# Variants of a nanobody against an organic solvent tolerance-like protein

A methionine, flanked by isoleucines and bordered by charged side chains, marked a site made largely of β-strands on the target, an organic solvent tolerance-like N-terminal domain-containing protein from Rhodobacterales. Nothing here was measured: the structures were predicted, and each change was judged from its modelled interface.

Target sequence: MRHYILQSILTIAALAMGPSYAQNTGIALSPIEIDGSESVEVTADNLTVEQNTNSATFEGDAKVVQGELILSAKKITVQYNAEQSAIESVTATTNVMFSNGTEIAEAQSGIYKVSDGTLELSEDVVLIQGINTISGDILHLNLKTSRGKMTGNVKTVFLPKTDQ

Starting nanobody: EVQLLESGGGEVQPGGSLRLSCAASGFTFSSFFMSWYRQAPGKQREWVSTIGKEGTTFYAESVKGRFTISRDNAKNTLYLQMSSLRAEDTAVYYCAAVAPKPGSHSIYRYWGQGTLVTVKP

Computed backbone of the complex, before any changes:
């Protein structure tokens, strides 16, 4: 039996300010190009709607795709406002992966706050930017500005050129 | 000892297809996300594709729709099916495995030795 997916369109429109070098702050991400007309596809093994909490839970290989934006986890819960007219947040739990088409991040939990345009990944966080790898406790992403910040026990591995 | 051994490279005509394999040993394959990278002569190594622990796939824009990454956890093997090959796909292709190192805030990161793909002009 195929699960039918409620049409909740997560539209992320980022007017990218080009990459900048911030002297004492975060990680510059590649700009995210989200066309608001691109469909949102959500797949999972199961969908549960909880009217008491205004939420929908996608469970079992849950994956959300819009354009180049991909978020996956074992469980993704969408939280609506009281009027069920807008999404307030998206929570991802267990084996969380995120990509903007260029960078890839893995963590064990994540929360996307829609009005802020922020995504926070936590627990065993690894960010891959090309051949470079950054790890830490929490990755803070601002999808509107394409800026990120890794905090907590931050380690970076730069892959040198491979001509050796 | 960790080993990643790529195979399946070779020469092919434009528009042709190849299937790369990466045999993994010495670590718990299913606990790692696995990637393909490539390096053309005189260029930096670039990301091609990644497959997550649960099978979610990610592709660089330059290969999307032409390449398919897959994994067989029972055989500890990563695959890259390449089709509609172009001259710009000529490179040494590398298998990579990455995971956080539990309890140490370090990263496991392993590379193969590469397999050459040549698309004839």
């Amino acid at each position: 039996m195929r699960h039918y997916i409620l049409q909740s369109i997560l539209t992320i429109a980022a007017l990218a300010m080009g990459p900048s070098y911030a002297q004492n702050t975060g990680i510059a991400l590649s700009p995210i190009e989200i066309d608001g007309s691109e469909s949102v596809e959500v797949t999972a093994d199961n969908l549960t709607v909880e009217q008491n909490t205004n939420s929908a839970t996608f469970e079992g290989d849950a994956k959300v795709v819009q354009g180049e934006l991909i978020l996956s986890a074992k469980k993704i819960t969408v939280q609506y406002n009281a009027e069920q007219s807008a999404i307030e947040s998206v929570t991802a739990t267990t084996n969380v992966m995120f990509s903007n088409g260029t960078e890839i991040a893995e963590a064990q939990s994540g929360i996307y706050k829609v009005s802020d345009g922020t995504l926070e990944l936590s627990e065993d966080v690894v960010l891959i930017q090309g051949i470079n790898t950054i790890s830490g406790d929490i990755l803070h992403l601002n999808l509107k500005t394409s800026r990120g910040k890794m905090t907590g026990n931050v380690k970076t591995v730069f892959l040198p050129k491979t001509d050796q | 000892e960790v080993q990643l051994l790529e195979s399946g490279g070779g020469e092919v005509q434009p528009g042709g297809s190849l299937r790369l394999s990466c045999a993994a040993s010495g670590f718990t394959f299913s606990s790692f996300f696995m990637s393909w990278y490539r390096q053309a002569p005189g260029k930096q190594r670039e990301w091609v594709s990644t497959i997550g622990k649960e099978g979610t796939t990610f592709y660089a824009e330059s290969v999307k729709g032409r390449f398919t990454i897959s994994r067989d956890n029972a055989k500890n093997t990563l695959y890259l099916q390449m089709s509609s090959l172009r001259a710009e796909d000529t490179a040494v292709y590398y298998c990579a495995a990455v995971a956080p190192k539990p309890g140490s805030h370090s990263i496991y990161r392993y590379w193969g030795q590469g397999t050459l793909v040549t698309v004839k002009p």

Residues are numbered sequentially along each chain, without an antibody scheme. At the start, the nanobody's CDR1 and CDR2 lay around target M97, while CDR3 reached toward target V126, T133 and S135. Every mutant was built from and compared with the best design so far, called the reference.

Mutant 1. F33I, in CDR1, ranked far better and became the reference. The phenylalanine had rested against target M97, E106 and I128, and isoleucine kept E106 and I128. Elsewhere, binder I107 reached target V157, while binder E54 lost its salt bridge to target K74. A smaller hydrophobic side chain may have let the nanobody settle more comfortably against the strands.

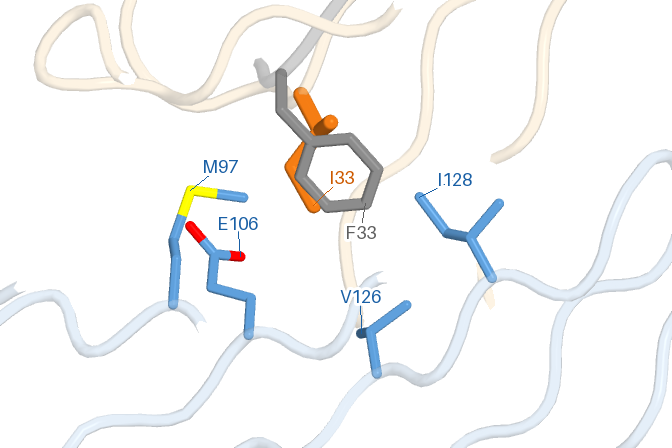
F33I near target M97, E106, V126 and I128, with the old side chain gray, the new one orange and target residues blue. Here and below, any dashes link polar atoms that lie close in one sampled model; the text goes by what most predictions agree on, which may be fewer bonds.

Mutant 2. F58L, in CDR2, was disfavored by the calculation and was dropped. Leucine met the same target residues as phenylalanine, I70, M97, S99 and I104, although binder I33 lost touch with target I128. Having the same neighbors does not guarantee the same fit, and the broad ring probably covered this mostly hydrophobic patch more fully.

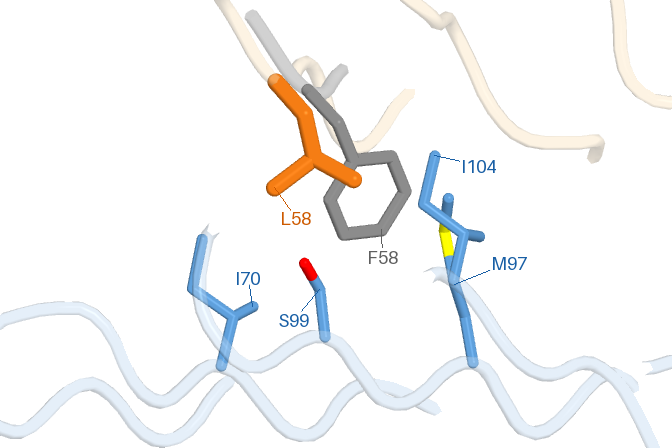
F58L with target I70, M97, S99 and I104.

Mutant 3. G52S, also in CDR2, was a predicted loss, so glycine stayed. Glycine had only grazed target M97, and serine found no lasting partner. Contacts rearranged around it: some formed, but binder W47 left target I104 and binder E54 left target N95. Even a small side chain may have disturbed how the loop sat.

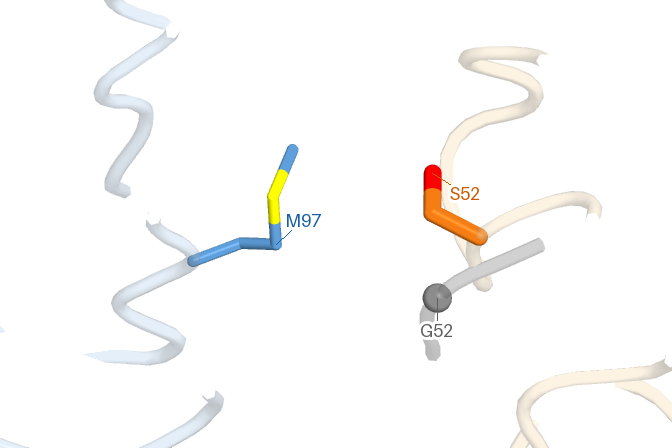
G52S beside target M97.

Mutant 4. S104T, S106D and R109K, all in CDR3, were together favored by the calculation and entered the reference. Aspartate turned a marginal contact with target K155 into a salt bridge. Lysine kept arginine's hydrogen bonds to target T133 and the I131 backbone, and also lay against target T133 and V157. Binder position 104 had no stable contact before or after. Either the charge pair or the closer packing could have helped, but neither was tested separately.

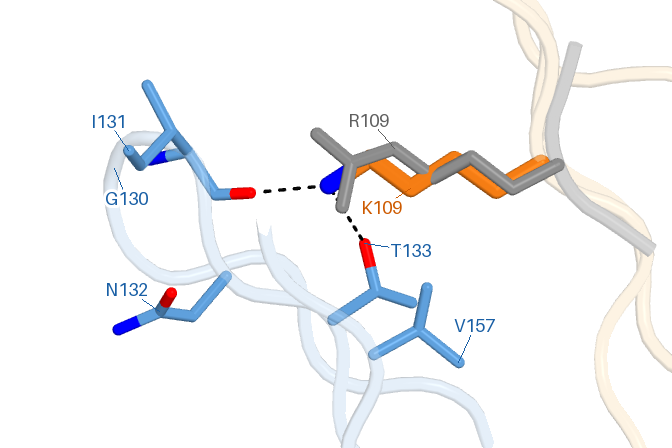
R109K with target I131, T133 and V157.

Mutant 5. G52F and F58M in CDR2, with H105T in CDR3, ranked worse and were set aside. The new phenylalanine reached target M97 and I104, but methionine gave up the old ring's contacts with target I70 and M97. Threonine, like histidine, bonded to target S135 and N153. Poorer coverage of the hydrophobic patch or the loss of glycine may have outweighed the added contacts.

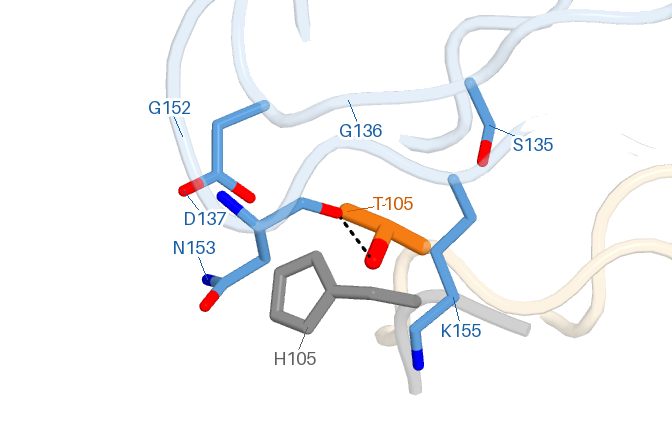
H105T with target S135, G136 and N153.

Mutant 6. G52Y and T56S in CDR2, with D106E in CDR3, were predicted to be very damaging and were not kept. Tyrosine touched target M97 and I104 and bonded to E106, while the hydrogen bond from binder position 56 moved from target S72 to K63. Glutamate lost the salt bridge to target K155 despite keeping the charge, a reminder that ion pairs also depend on geometry.

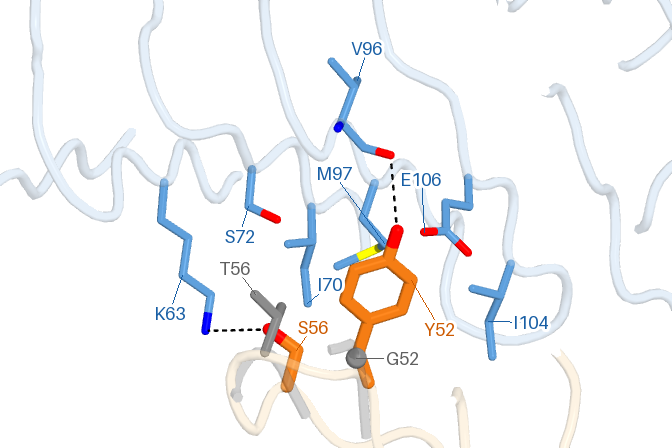
G52Y and T56S among target K63, S72, M97, I104 and E106.

Mutant 7. I33V, F58V and P100G, one in each CDR, made the nanobody less likely to bind, by the model, and the reference stood. Binder V33 no longer reached target E106, binder V58 exchanged target I70, M97 and S99 for the loop residues G101 and T102, and glycine lost most of proline's contact with target D124 and V126. Each change removed bulk, probably leaving the interface less well filled.

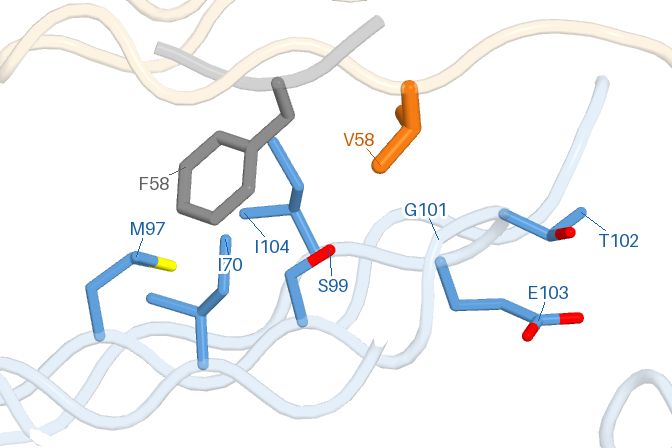
F58V with target I70, M97, G101, T102 and I104.

Mutant 8. H105Q and K109H, in CDR3, were disfavored and discarded. Glutamine still touched target N153, but the hydrogen bonds to it and to S135 disappeared. The new histidine only brushed target T133 and V157, presumably lacking lysine's reach to the I131 backbone. Both positions lost polar contacts, so either could have been responsible.

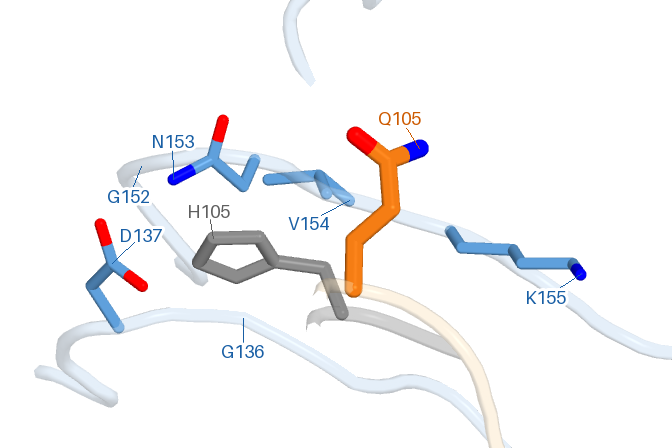
H105Q near target G136, D137 and N153.

Mutant 9. F58N in CDR2, with P100G and K109V in CDR3, gave a large predicted loss and went no further. The nanobody shifted on the target. Asparagine bonded to target S99 and the E103 backbone but abandoned I70 and M97. Glycine scarcely met target V126, and valine could make none of lysine's hydrogen bonds. The new polar contacts apparently could not repay these losses.

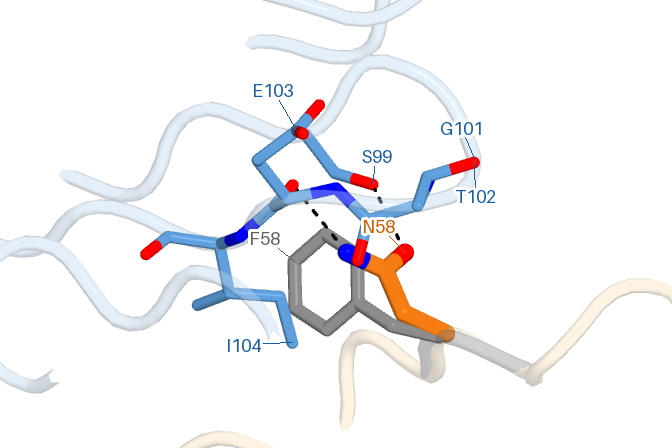
F58N near target S99, E103 and I104, with the old binder laid onto the new pose.

Mutant 10. T56I in CDR2, with I107H and K109Y in CDR3, ranked far worse, leaving the reference unchanged. Binder I107 had lain along target T133, I134, S135 and V157, whereas histidine met only V126. Tyrosine touched target T133 without lysine's hydrogen bonds, and the new isoleucine lost threonine's bond to target S72. A looser fit of CDR3 along the strands was a plausible cause.

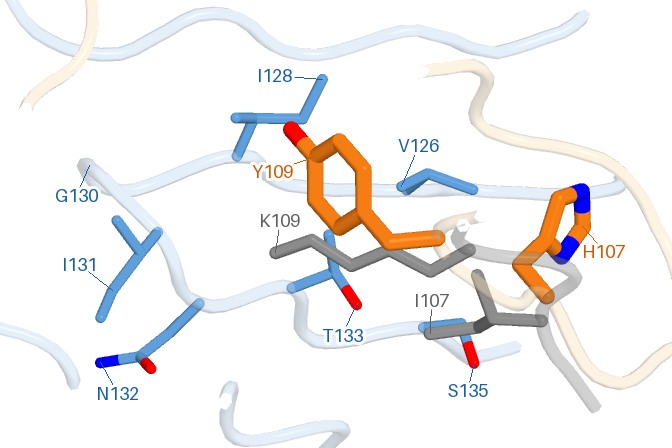
I107H and K109Y with target V126, I131, T133 and S135.

Mutant 11. K53Y in CDR2 and K109Q in CDR3 were strongly disfavored by the calculation, and both lysines stayed. Tyrosine replaced the salt bridge to target E106 with a hydrogen bond. Glutamine kept the bond to target T133 but lost the I131 backbone and V157. Neutral polar groups seemed to be poor substitutes for a long, charged side chain at one or both positions.

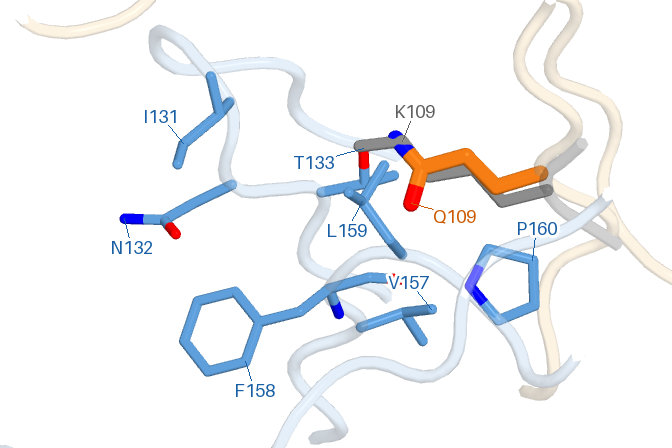
K109Q with target I131, T133 and V157.

Mutant 12. T56W in CDR2 and H105N in CDR3 ranked about level with the reference, which was retained. Tryptophan preserved the hydrogen bond to target S72 and spread onto K63 and M97. Asparagine bonded to target D137 and the backbone of G152 and N153. However, binder R45, W47 and K109 lost packing against target I131, I104 and T133, respectively, which may have cancelled the local gains.

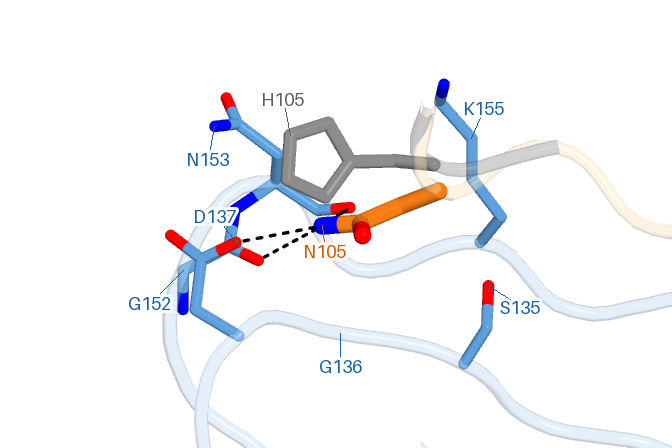
H105N with target S135, D137, G152 and N153.

Mutant 13. K109W, alone in CDR3, was predicted to be damaging and was rejected. Tryptophan lay over target I131, N132 and T133 but made neither of lysine's hydrogen bonds. With no other change to confuse the reading, this suggested that well-placed hydrogen bonds suited this stretch better than a large aromatic surface.

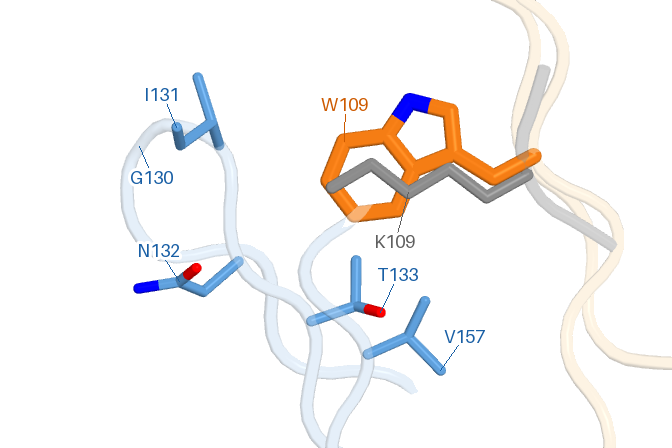
K109W against target I131, N132 and T133.

Mutant 14. T56A, in CDR2, was predicted to be tolerated, ranking about the same without replacing the reference. Alanine lost the hydrogen bond to target S72 and only skimmed S72 and M97. That bond evidently counted for little, as can happen when water is an equally good partner.

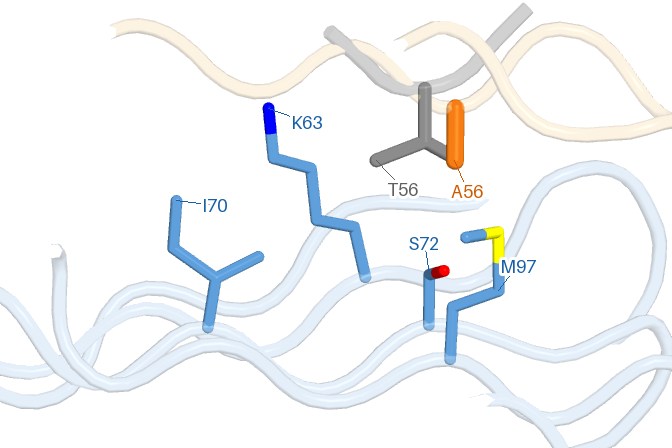
T56A near target S72 and M97.

Mutant 15. G52L, in CDR2, left the nanobody far less likely to bind, by the model, and was dropped. The nanobody could not be placed reliably, so there were no new contacts to interpret. Together with the serine, phenylalanine and tyrosine mutants, this suggested that the loop beside target M97 needed glycine's small size or backbone freedom.

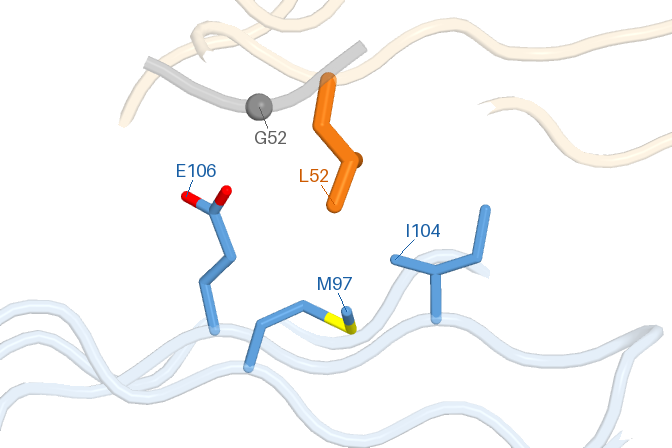
G52L with target M97, I104 and E106.

Mutant 16. E54H, in CDR2, made no appreciable difference to the ranking and was not adopted. Histidine kept the contact and hydrogen bond with target N95 while removing a negative charge near target D61. That apparent repulsion had probably cost little.

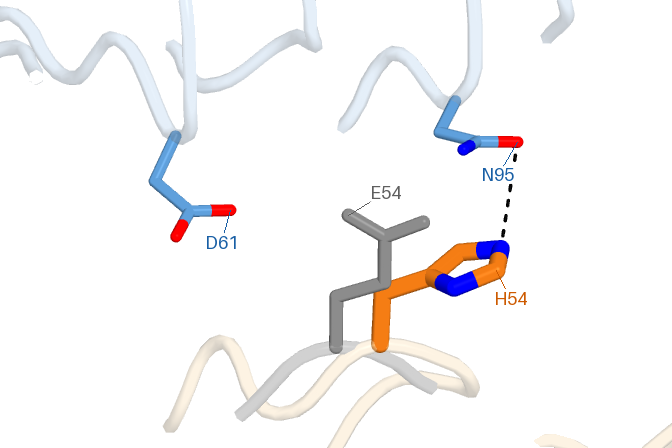
E54H with target D61 and N95.

Mutant 17. P100V and H105N, in CDR3, were predicted to be advantageous and were carried forward. Valine kept proline's contact with target V126 but released D124. Asparagine again bonded to target D137 and the backbone of G152 and N153. The binder's backbone also made new hydrogen bonds, from G103 to target D124 and from T104 to target N153 and K155. Removing proline may have let the loop settle around the asparagine, though the gain could be assigned only to the pair.

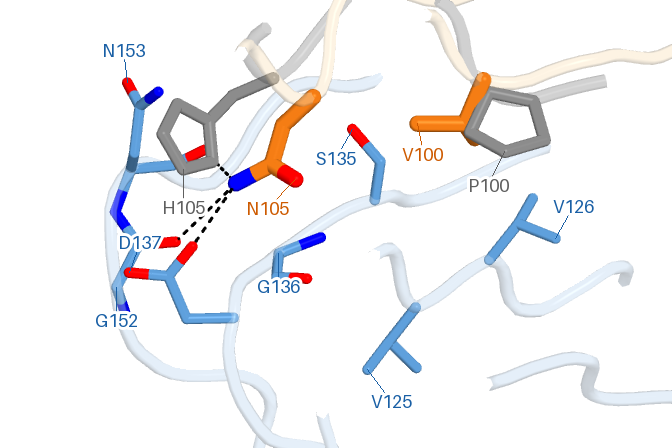
H105N and P100V with target V126, D137, G152 and N153.

Mutant 18. I33R in CDR1, with P102H and N105T in CDR3, ranked far worse and was not kept. Arginine formed a salt bridge with target E106 but left M97, and binder K53 lost its own bridge to that glutamate. Histidine bonded to target D124. Threonine gained a bond to target K155 but lost those to D137 and G152, and binder T104 lost its backbone bonds. The new interactions seemed to come at the expense of established ones.

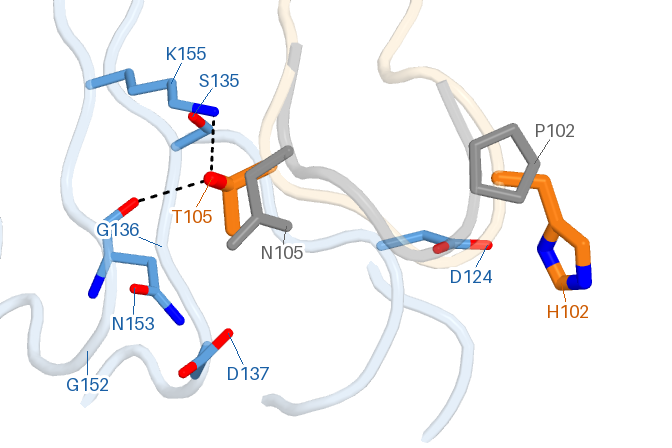
N105T and P102H with target D124, D137, N153 and K155.

The best design overall was mutant 17, carrying F33I, P100V, S104T, H105N, S106D and R109K. It ranked far better than the start, and its interface was predicted with confidence.

Final sequence: EVQLLESGGGEVQPGGSLRLSCAASGFTFSSFIMSWYRQAPGKQREWVSTIGKEGTTFYAESVKGRFTISRDNAKNTLYLQMSSLRAEDTAVYYCAAVAVKPGTNDIYKYWGQGTLVTVKP

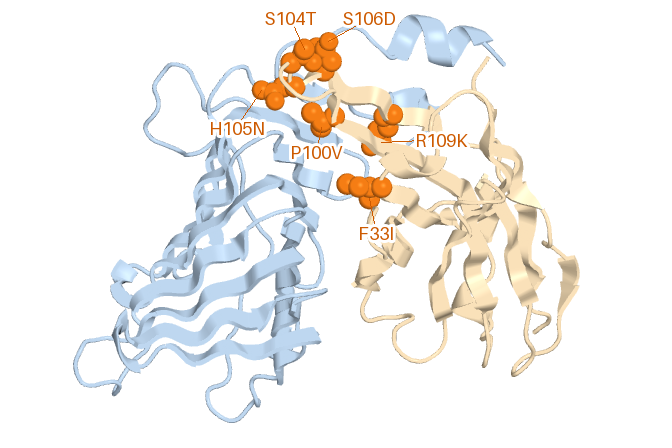
The whole final complex, with the target pale blue, the binder pale orange and side chains that differ from the start as orange spheres.

Around target M97, the predictions favored a binder with a medium-sized hydrophobic residue at 33, phenylalanine at 58 and glycine at 52, with lysine at 53 paired to target E106. In CDR3, they favored valine at 100 against target V126, asparagine at 105 bonding around target D137, aspartate at 106 facing target K155, isoleucine at 107 along the strands, and lysine at 109 reaching target T133 and the I131 backbone. Most of these CDR3 preferences, like that at 53, rested on combined changes. Binder framework residues Y37, R45, W47 and W111 completed the modelled interface but were never varied, while positions 54 and 56 had some latitude. The predictions argued against adding a side chain at 52, giving up the ring at 58, putting a competing positive charge at 33, or trading the hydrogen bonds at 109 for bulk.